# Reading a Strand-and-Loop Surface: A Small Protein Against a DUF1579 Domain

The target is a DUF1579 domain-containing protein from Flectobacillus sp. BAB-3569, and the sequence shown may be one domain of it: MSLSETIAQNFIGNWQGQVQGSGGSLPAEMSITSAGNSQIVGKLHVHSGANIESYELKCTVNTPNAIGTLSYQDGTVFGLEMIWQNNTIQQQISYNNQVILQGSFAKKQSLQSLLP

The binder is a 93-residue miniprotein, which starts as: MKKEKLGGGLTLAEYIKIEAYLLEIIGFIIKGKIQEVPEEKMKKIFKVVSEVLKKVKGLIIKTPSGEVIEVSRNKDGKPKLIFKVKNKKVILQ

Predicted complex (target, then binder):
């Protein structure tokens, strides 16, 4: 078991937080599953009022960071970098090598773990 | 707690793209190399700005370093970009 595969397990799950840019922050949720070979996949949902913008997430863990992309439905691809620390995920979202947004996420509490 | 909207009438994807292009221009201005921006890149930037101005009246972007970028239309209805970097003001139109 490689270090990268072990670290990839830390990203797996359902996450809640926000993405922040120069104009403020927006609530967001992120769900991540394993795709094997130190790869993770998932979705990022960003809330702008009543609207939700959804992105397909694909990363490879390159210790200690997960590096990859967010894809939007119009074909646009953004750069994505994530770091797991202390049960949080910090992320940077970029385009043309310019970091535009930073995200901060904490693990969602499972309702199943609260039931007897 | 109040949260500001990021792009005012733009999707987040549109906001990320236009801000990224405009920050590239800031980079050229800081280096004193505004005349070295490739013509192809400038055309692409103005195309993106034109599409944004169909959706919003204007846009102001303030960087953490204190740069200000104003996106608007001039009196002829054409795109106008004002970059305020330190004590310099650069206008592209």
């Amino acid at each position: 078991m490689s270090l990268s595969e072990t670290i990839a397990q830390n990203f797996i799950g359902n996450w809640q937080g926000q993405v922040q840019g120069s104009g403020g922050s927006l609530p967001a949720e992120m769900s991540i599953t394993s795709a094997g070979n130190s790869q993770i996949v998932g979705k990022l949902h960003v809330h702008s009022g009543a609207n939700i913008e959804s992105y397909e997430l694909k990363c490879t863990v390159n210790t200690p960071n997960a590096i990859g992309t967010l894809s939007y439905q119009d074909g646009t691809v953004f750069g994505l970098e994530m770091i797991w620390q202390n049960n949080t995920i910090q992320q940077q979202i970029s385009y043309n090598n310019q970091v535009i947004l930073q995200g901060s996420f904490a693990k969602k509490q499972s309702l199943q773990s609260l039931l007897p | 707690m109040k949260k500001e909207k990021l792009g005012g009438g733009l999707t987040l994807a549109e906001y990320i793209k236009i801000e990224a292009y405009l920050l590239e221009i800031i980079g050229f201005i800081i280096k004193g190399k505004i005349q070295e921006v490739p013509e192809e890149k400038m055309k692409k930037i103005f195309k993106v700005v034109s599409e944004v101005l169909k959706k919003v009246k204007g846009l102001i972007i303030k960087t953490p370093s204190g740069e200000v970028i104003e996106v608007s239309r001039n009196k002829d209805g054409k795109p106008k970009l004002i970059f305020k970097v330190k004590n310099k003001k650069v206008i592209l139109q």

## The site and the starting interface

The structures described here are computed models, and the verdicts on binding are computed from them too; nothing was measured, and whether any of these designs really binds is unknown.

The target offers two kinds of surface side by side. One is a patch of strand residues, largely greasy and aromatic: V46, Y55, Y72, F78, Y95, I100 and L101, with the acidic E53 and the polar T76 and Q98 among them. The other is a loop rich in glycine, G21 to G24, which has little side chain of its own beyond S22.

The binder meets this surface mainly with its first helix. L12, A13, I16, K17 and A20 lie against the strands, with Y21 touching Y95 and L23 touching Q98. The backbones of L12 and A13 hydrogen-bond to E53 and Y55, while Y15 and E19 hydrogen-bond to S22. Ahead of the helix, L6 rests on the glycine loop and L26, and T11 sits against E53.

## The inner face of the first helix and the leading segment

The first edit is A13I, on helix 1. It gives a poorer predicted binder than the starting design, which remains the running best. In that design A13 is a small contact with Y72 and F78, and its backbone hydrogen-bonds to Y55. The model does not place the isoleucine variant reliably, so its new contacts cannot be described. Size is the likely problem: isoleucine is just as nonpolar as alanine but much bulkier.

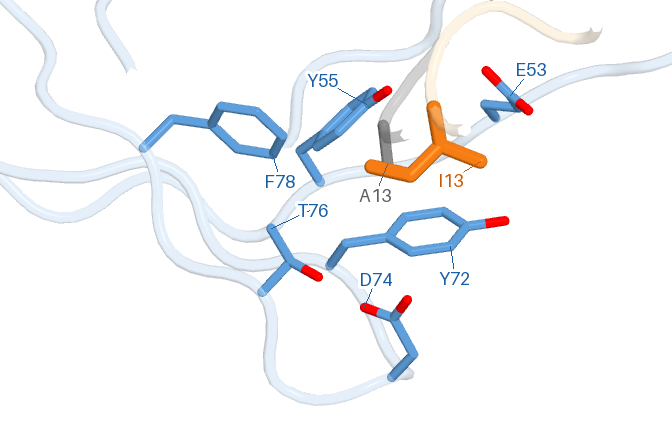
A13I in close-up, with the old side chain gray, the new one orange and the target's residues blue, among them Y55, Y72 and F78. Dashes in these pictures mark polar contacts in a single prediction; the discussion ignores those that don't recur across predictions.

The next edit, A20D, is further along the same helix. It is predicted to be severely damaging, and the starting design is kept. A20 lies against Y95, Q98 and I100, a mostly nonpolar setting. Aspartate brings a negative charge there, and the model finds no dependable arrangement for the variant. The inference is that burying a charge against Y95 and I100 costs more than any new polar contact returns.

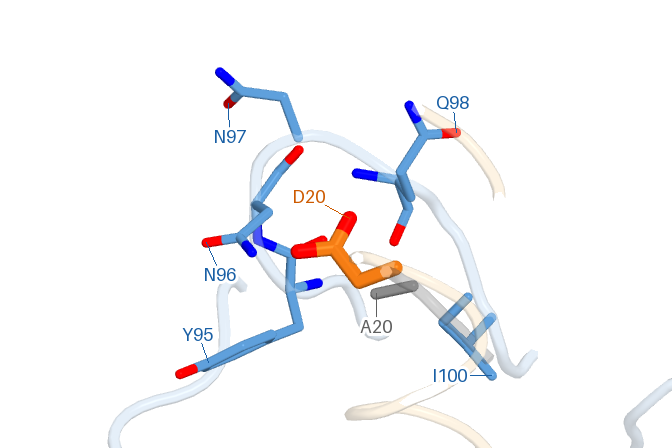
A20D, with the variant laid onto the earlier design's pose, near the target's Y95, Q98 and I100.

K3E reverses a charge in the loop that leads to the helix. It is predicted to be tolerated, with binding about the same, and the running best does not change. Neither the lysine nor the glutamate makes a steady contact with the target. That probably explains the indifference: a side chain with no partner has little to lose.

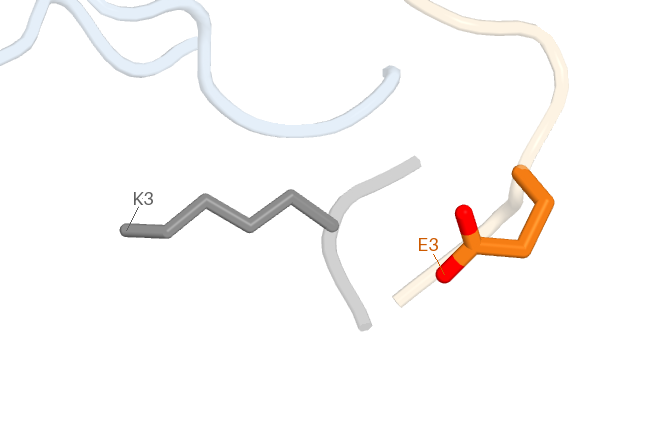
K3E, with the old binder laid onto the new pose; no target residue is close enough to be drawn.

A20H returns to the middle of the helix. This variant is a far poorer predicted binder, and it is not carried forward. The alanine's contacts with Y95, Q98 and I100 are again the ones at stake, and again the model gives no trustworthy placement for the replacement. Histidine is aromatic, which might seem to suit Y95, but it is also larger and more polar than alanine, and either property may be what the position refuses.

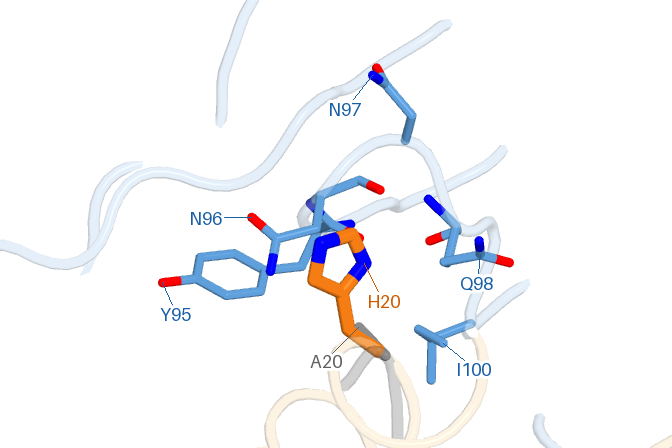
A20H, with the variant laid onto the earlier design's pose, near the target's Y95, N96, Q98 and I100.

## The helix entrance and the serine of the glycine loop

T11P changes the residue just before helix 1. The edit is predicted to be advantageous, and the design carrying P11 becomes the running best. The direct contacts do not explain the gain, since threonine sits against the target's E53 and proline only grazes it. Elsewhere, the binder's L6 picks up a contact with L101. One plausible reading is that proline, whose ring restricts the backbone, steadies the chain where it enters the helix.

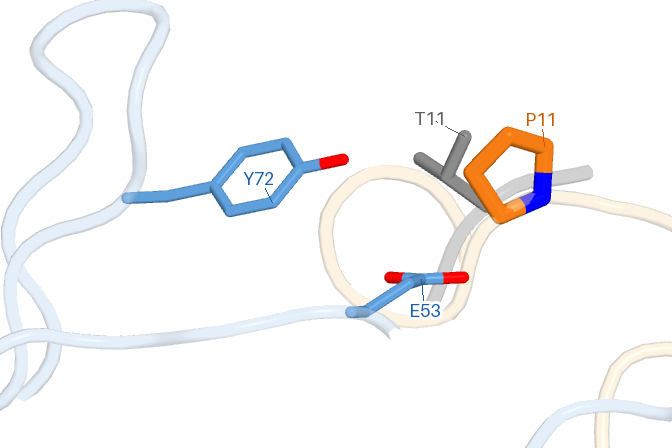
T11P at the start of helix 1, near the target's E53 and Y72.

E19R, tried on the P11 design, swaps a negative side chain on helix 1 for a positive one. It is expected to reduce affinity greatly, and the P11 design stays in place. The local contacts look respectable: E19 lies against I100, and R19 does the same while also hydrogen-bonding to S22. In exchange, the binder's Y15 loses its own hydrogen bond to S22. That loss seems too small to account for so large a drop, so the reversed charge may matter in ways the contacts do not show.

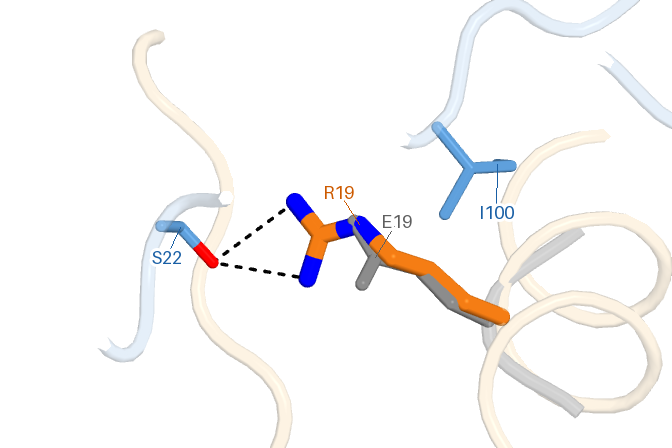
E19R on helix 1, near the target's S22 and I100.

A20G trims the alanine to a bare glycine. It is predicted to impair binding badly, and the running best stands. Here nothing bulky or charged is added; the edit only removes a methyl group that touched Y95, Q98 and I100. The model has no reliable pose for the result. Glycine takes away a small nonpolar contact and also tends to loosen a helix, and either effect could contribute.

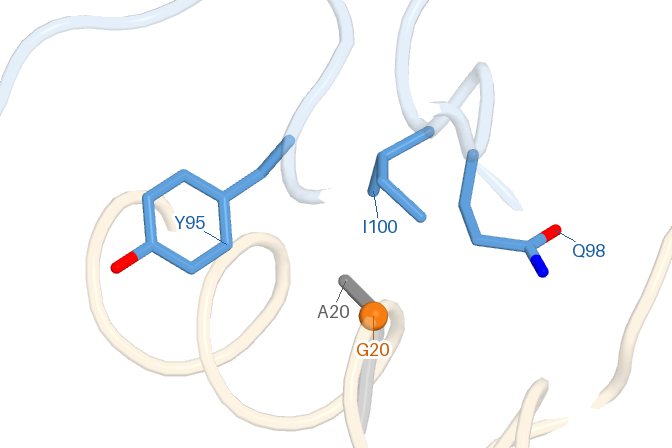
A20G, with the variant laid onto the earlier design's pose, near the target's Y95, Q98 and I100.

## The far end of the contact helix and the residue on the glycine loop

E24V replaces an acidic side chain with a greasy one, further along helix 1. It is a poorer predicted binder than the P11 design, which is retained. E24 has only a light touch on the target's N96 and Q98, and V24 has no steady contact at all. Other parts shift too: the backbone of K62 gains a hydrogen bond to S22, while L6 loses its contact with L101. Valine cannot offer the polar amides of N96 and Q98 a hydrogen bond, which is a likely part of the cost.

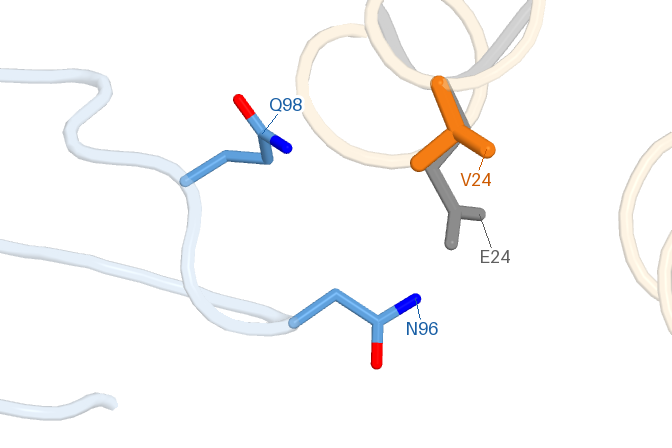
E24V on helix 1, near the target's N96 and Q98.

Y21F removes a single hydroxyl group from helix 1. The edit is predicted to be tolerated, leaving binding about level, and the P11 design continues as the running best. Y21 rests against Y95, whereas F21 merely brushes N96. The binder's L23 gains a contact with Q98, and A13 loses one with Y55. The hydroxyl makes no listed bond to the target, so its removal may simply cost little, with the small gains and losses around it roughly cancelling.

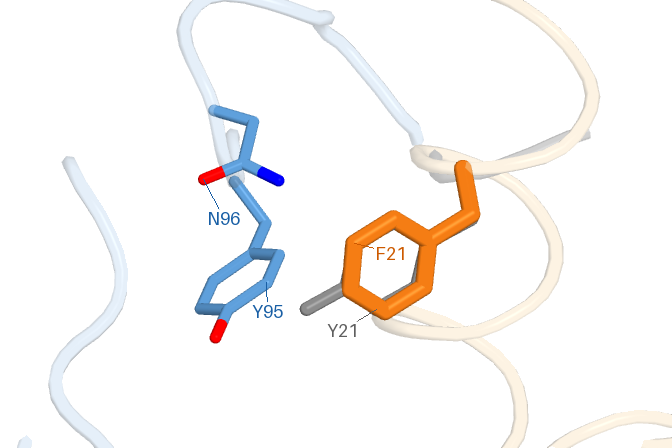
Y21F on helix 1, near the target's Y95 and N96.

L6F puts an aromatic ring in the loop ahead of the helix. This variant is a better predicted binder, and the design with both F6 and P11 becomes the running best. L6 already covers G21, G23, G24, S25, L26 and L101. F6 keeps all of these except S25, and its backbone adds a hydrogen bond with the backbone of G23. A broad, flat ring probably suits a glycine-rich surface, where few target side chains stand in its way.

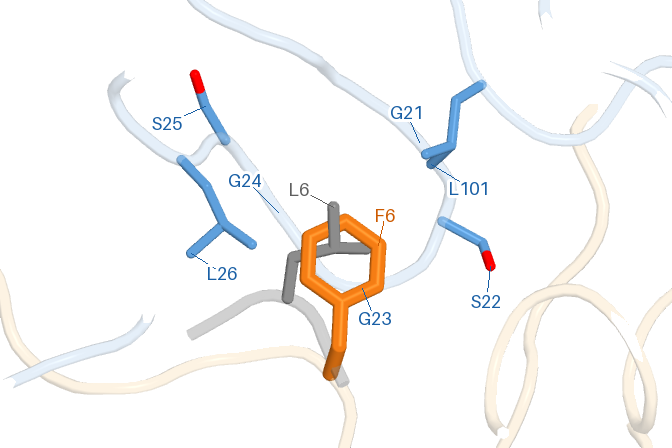
L6F against the glycine loop, with the target's G21, G23, G24, L26 and L101.

## Beyond the contact and back to its middle

T63I exchanges a polar residue for a greasy one on the binder's first strand. It is predicted to be neutral, and the running best is unaltered. Neither side chain has a steady contact with the target. As with K3E, the likeliest reason is distance, so the result says little about the target's chemistry.

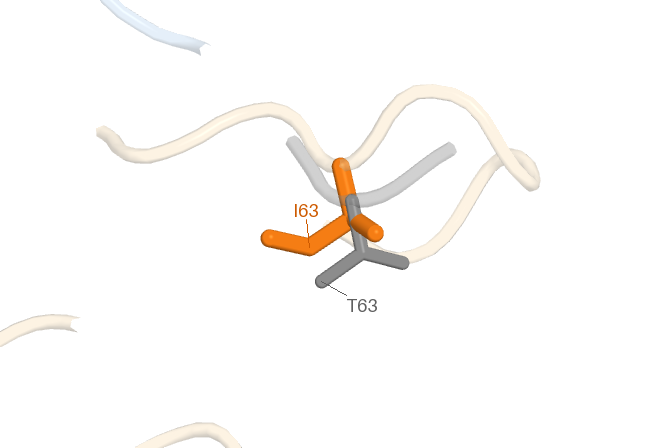
T63I on the binder's first strand; no target residue is close enough to be drawn.

A20K brings a long, positively charged side chain to the middle of the helix. It is predicted to be severely damaging, and the F6 and P11 design is kept. Alanine's contacts with Y95, Q98 and I100 are the same as before, and no dependable pose emerges for lysine. Since aspartate fares just as badly here, the sign of the charge is probably not the issue; a charged group of either kind seems out of place.

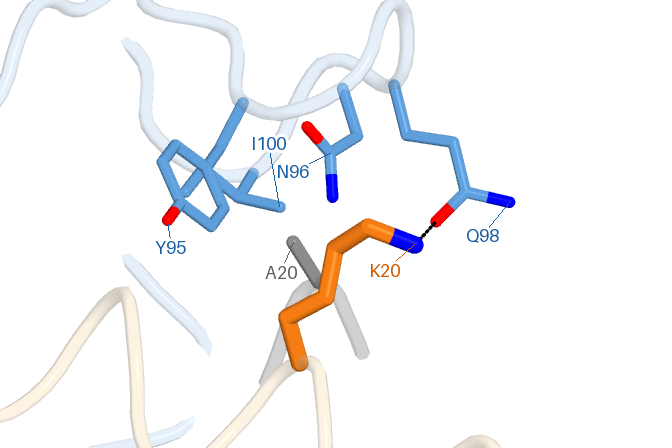
A20K on helix 1, near the target's Y95, N96, Q98 and I100.

G8P stiffens the loop between F6 and the helix. It is expected to reduce affinity, and it is not adopted. Position 8 has no steady contact with the target, either as glycine or as proline, so the interface offers no direct explanation. Glycine allows backbone shapes that proline cannot take, and the loop may need that freedom to set F6 and the helix in place together.

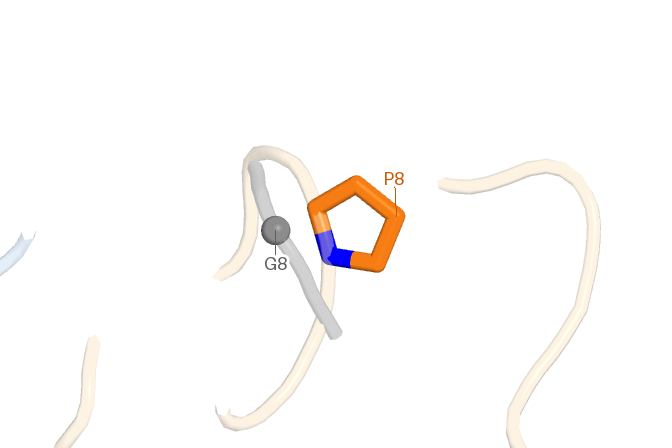
G8P in the loop ahead of helix 1; no target residue is close enough to be drawn.

A20V enlarges the alanine while keeping it nonpolar. It is a poorer predicted binder, though the drop is smaller than with the other replacements tried here, and the running best holds. This time the model does place the side chain: V20 keeps Y95 and I100 and exchanges Q98 for N96. The surroundings rearrange. K17 gains a salt bridge with D74 and a hydrogen bond to T76 but leaves F78, and Y15 gains G23. Meanwhile A13 loses its backbone hydrogen bond to E53, and Y21 loses Y95. The extra bulk probably shifts the helix, and the new polar contacts do not make up for it.

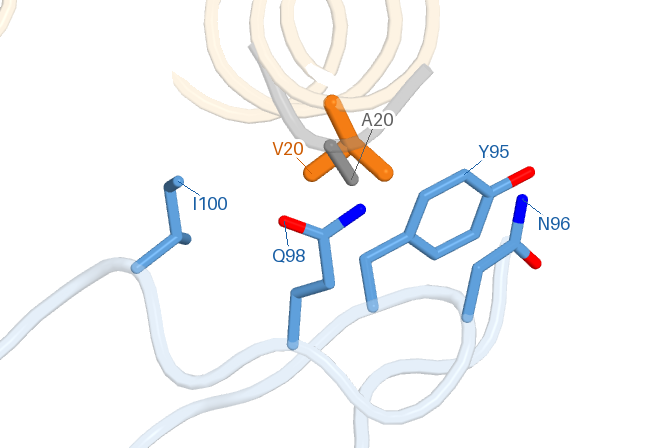
A20V on helix 1, near the target's Y95, N96, Q98 and I100.

## The greasy centre and its two flanks

I16M trades a branched side chain on helix 1 for a longer, more flexible one. The edit is predicted to be tolerated, with no real change in binding, and the F6 and P11 design remains the reference. I16 sits against F78, I100 and L101; M16 keeps all three and reaches Y55 as well. Both side chains are nonpolar and of similar size, which is probably why the exchange is so even.

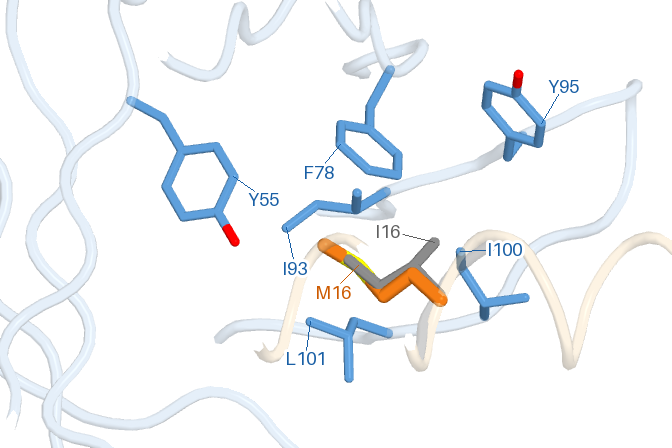
I16M on helix 1, near the target's Y55, F78, I100 and L101.

F6M tests the glycine loop contact again. It is predicted to impair binding, and F6 is kept. Methionine holds on to G21, G23, G24, L26 and L101, and even adds Q20. What disappears is the backbone hydrogen bond with G23. The contact list is otherwise as long as before, so the aromatic ring itself may be worth something that a flexible, greasy chain does not replace.

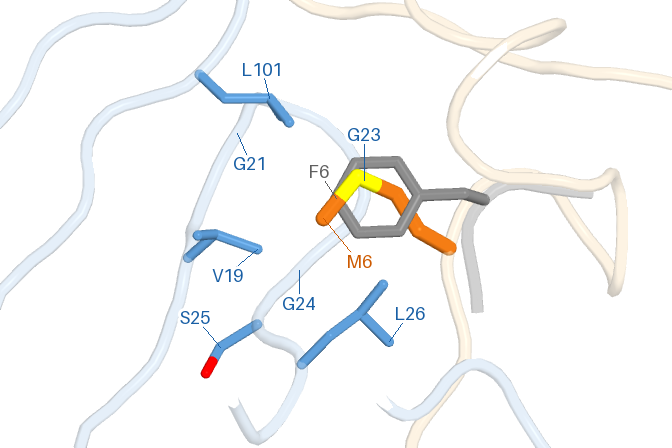
F6M against the glycine loop, with the target's G21, G23, G24, L26 and L101.

A13E places a longer, negatively charged side chain on the inner face of the helix. It is a far poorer predicted binder, and the running best is unchanged. In that design A13 touches Y55, Y72 and F78, and its backbone hydrogen-bonds to both E53 and Y55. The glutamate variant has no reliable pose. Size alone could hurt, as A13I suggests, and a negative charge close to the target's own E53 and D74 would probably make matters worse.

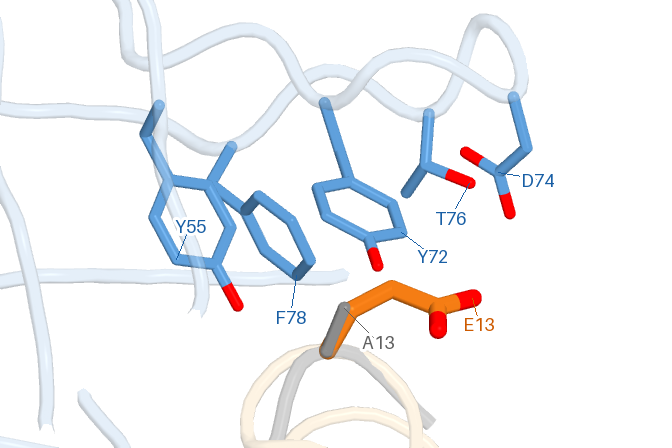
A13E on helix 1, near the target's Y55, Y72, D74 and F78.

E24Q removes a charge at the far end of the contact while nearly preserving the side chain's shape. It is predicted to be damaging, and E24 is retained. In the running best E24 hydrogen-bonds to N96, whereas Q24 only skims it. The leading loop also moves: E4 gains a backbone hydrogen bond with the backbone of G49, K5 touches G49 and F6 touches S25, but F6 loses its backbone bond with G23. Glutamine can still hydrogen-bond, so the carboxylate may simply be the stronger partner for N96, although the shift in the loop clouds the comparison.

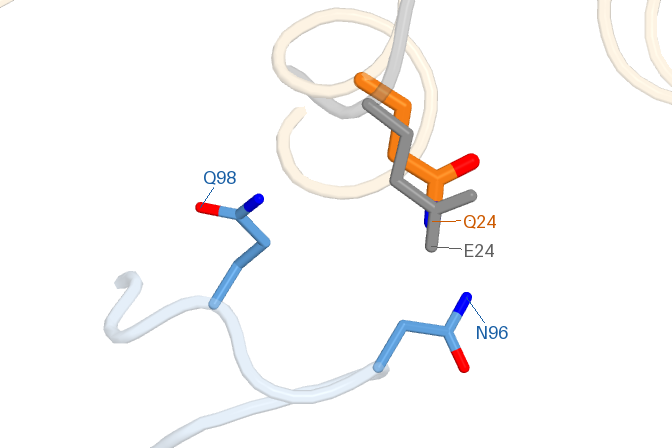
E24Q on helix 1, near the target's N96 and Q98.

## The design that stands

The best design overall carries two edits, T11P and L6F, and is predicted to bind far better than the starting one: MKKEKFGGGLPLAEYIKIEAYLLEIIGFIIKGKIQEVPEEKMKKIFKVVSEVLKKVKGLIIKTPSGEVIEVSRNKDGKPKLIFKVKNKKVILQ

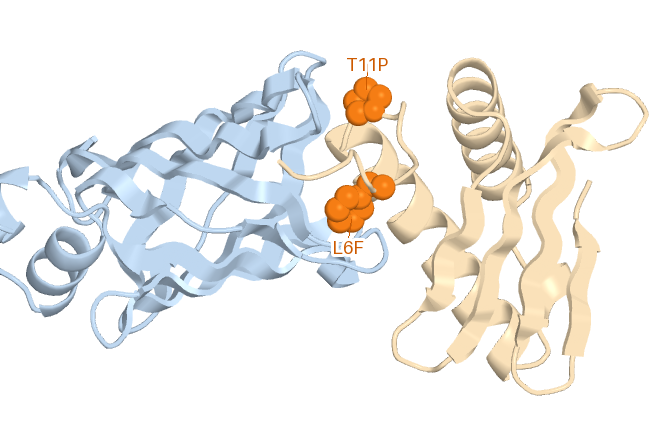
The whole final complex, with the target pale blue, the binder pale orange and the side chains that differ from the start shown as orange spheres.

Its modelled interface is confident. F6 covers the glycine loop, L26 and L101, and K5 hydrogen-bonds to the backbone of S25. Y15 and E19 both hydrogen-bond to S22. L12, A13, I16, K17 and A20 line the strands, and E24 holds N96.

## What this target wants from a binder

The predictions favor a helix that lies close to the strands, and closeness calls for small side chains. Positions 13 and 20 are the strictest. At 13, alanine is preferred to both isoleucine and glutamate. At 20 it is preferred to glycine, valine, histidine, aspartate and lysine, so the site wants one methyl group: not less, not much more, and no charge. Position 16 is more relaxed and accepts either isoleucine or methionine against F78, I100 and L101.

The glycine loop calls for a broad, nonpolar side chain at position 6, where phenylalanine is favored over both leucine and methionine. Proline is favored just before the helix, at 11, but not at 8, so stiffness helps only in the right place.

At the polar edge, glutamate is the preferred residue at both 19 and 24. Arginine at 19 is predicted to be very costly even though it keeps contact with S22 and I100, and at 24 neither valine nor glutamine serves as well near N96. The reasons are less certain here, because other contacts shift in each case. Position 21 accepts tyrosine or phenylalanine.

Changes away from the surface, as at 3 and 63, are predicted to matter little, but G8 shows that a residue without contacts can still count. What to avoid, then, is bulk or charge on the inner face of the helix, loss of the acidic groups at its polar edge, and rigidity in the loop that carries F6.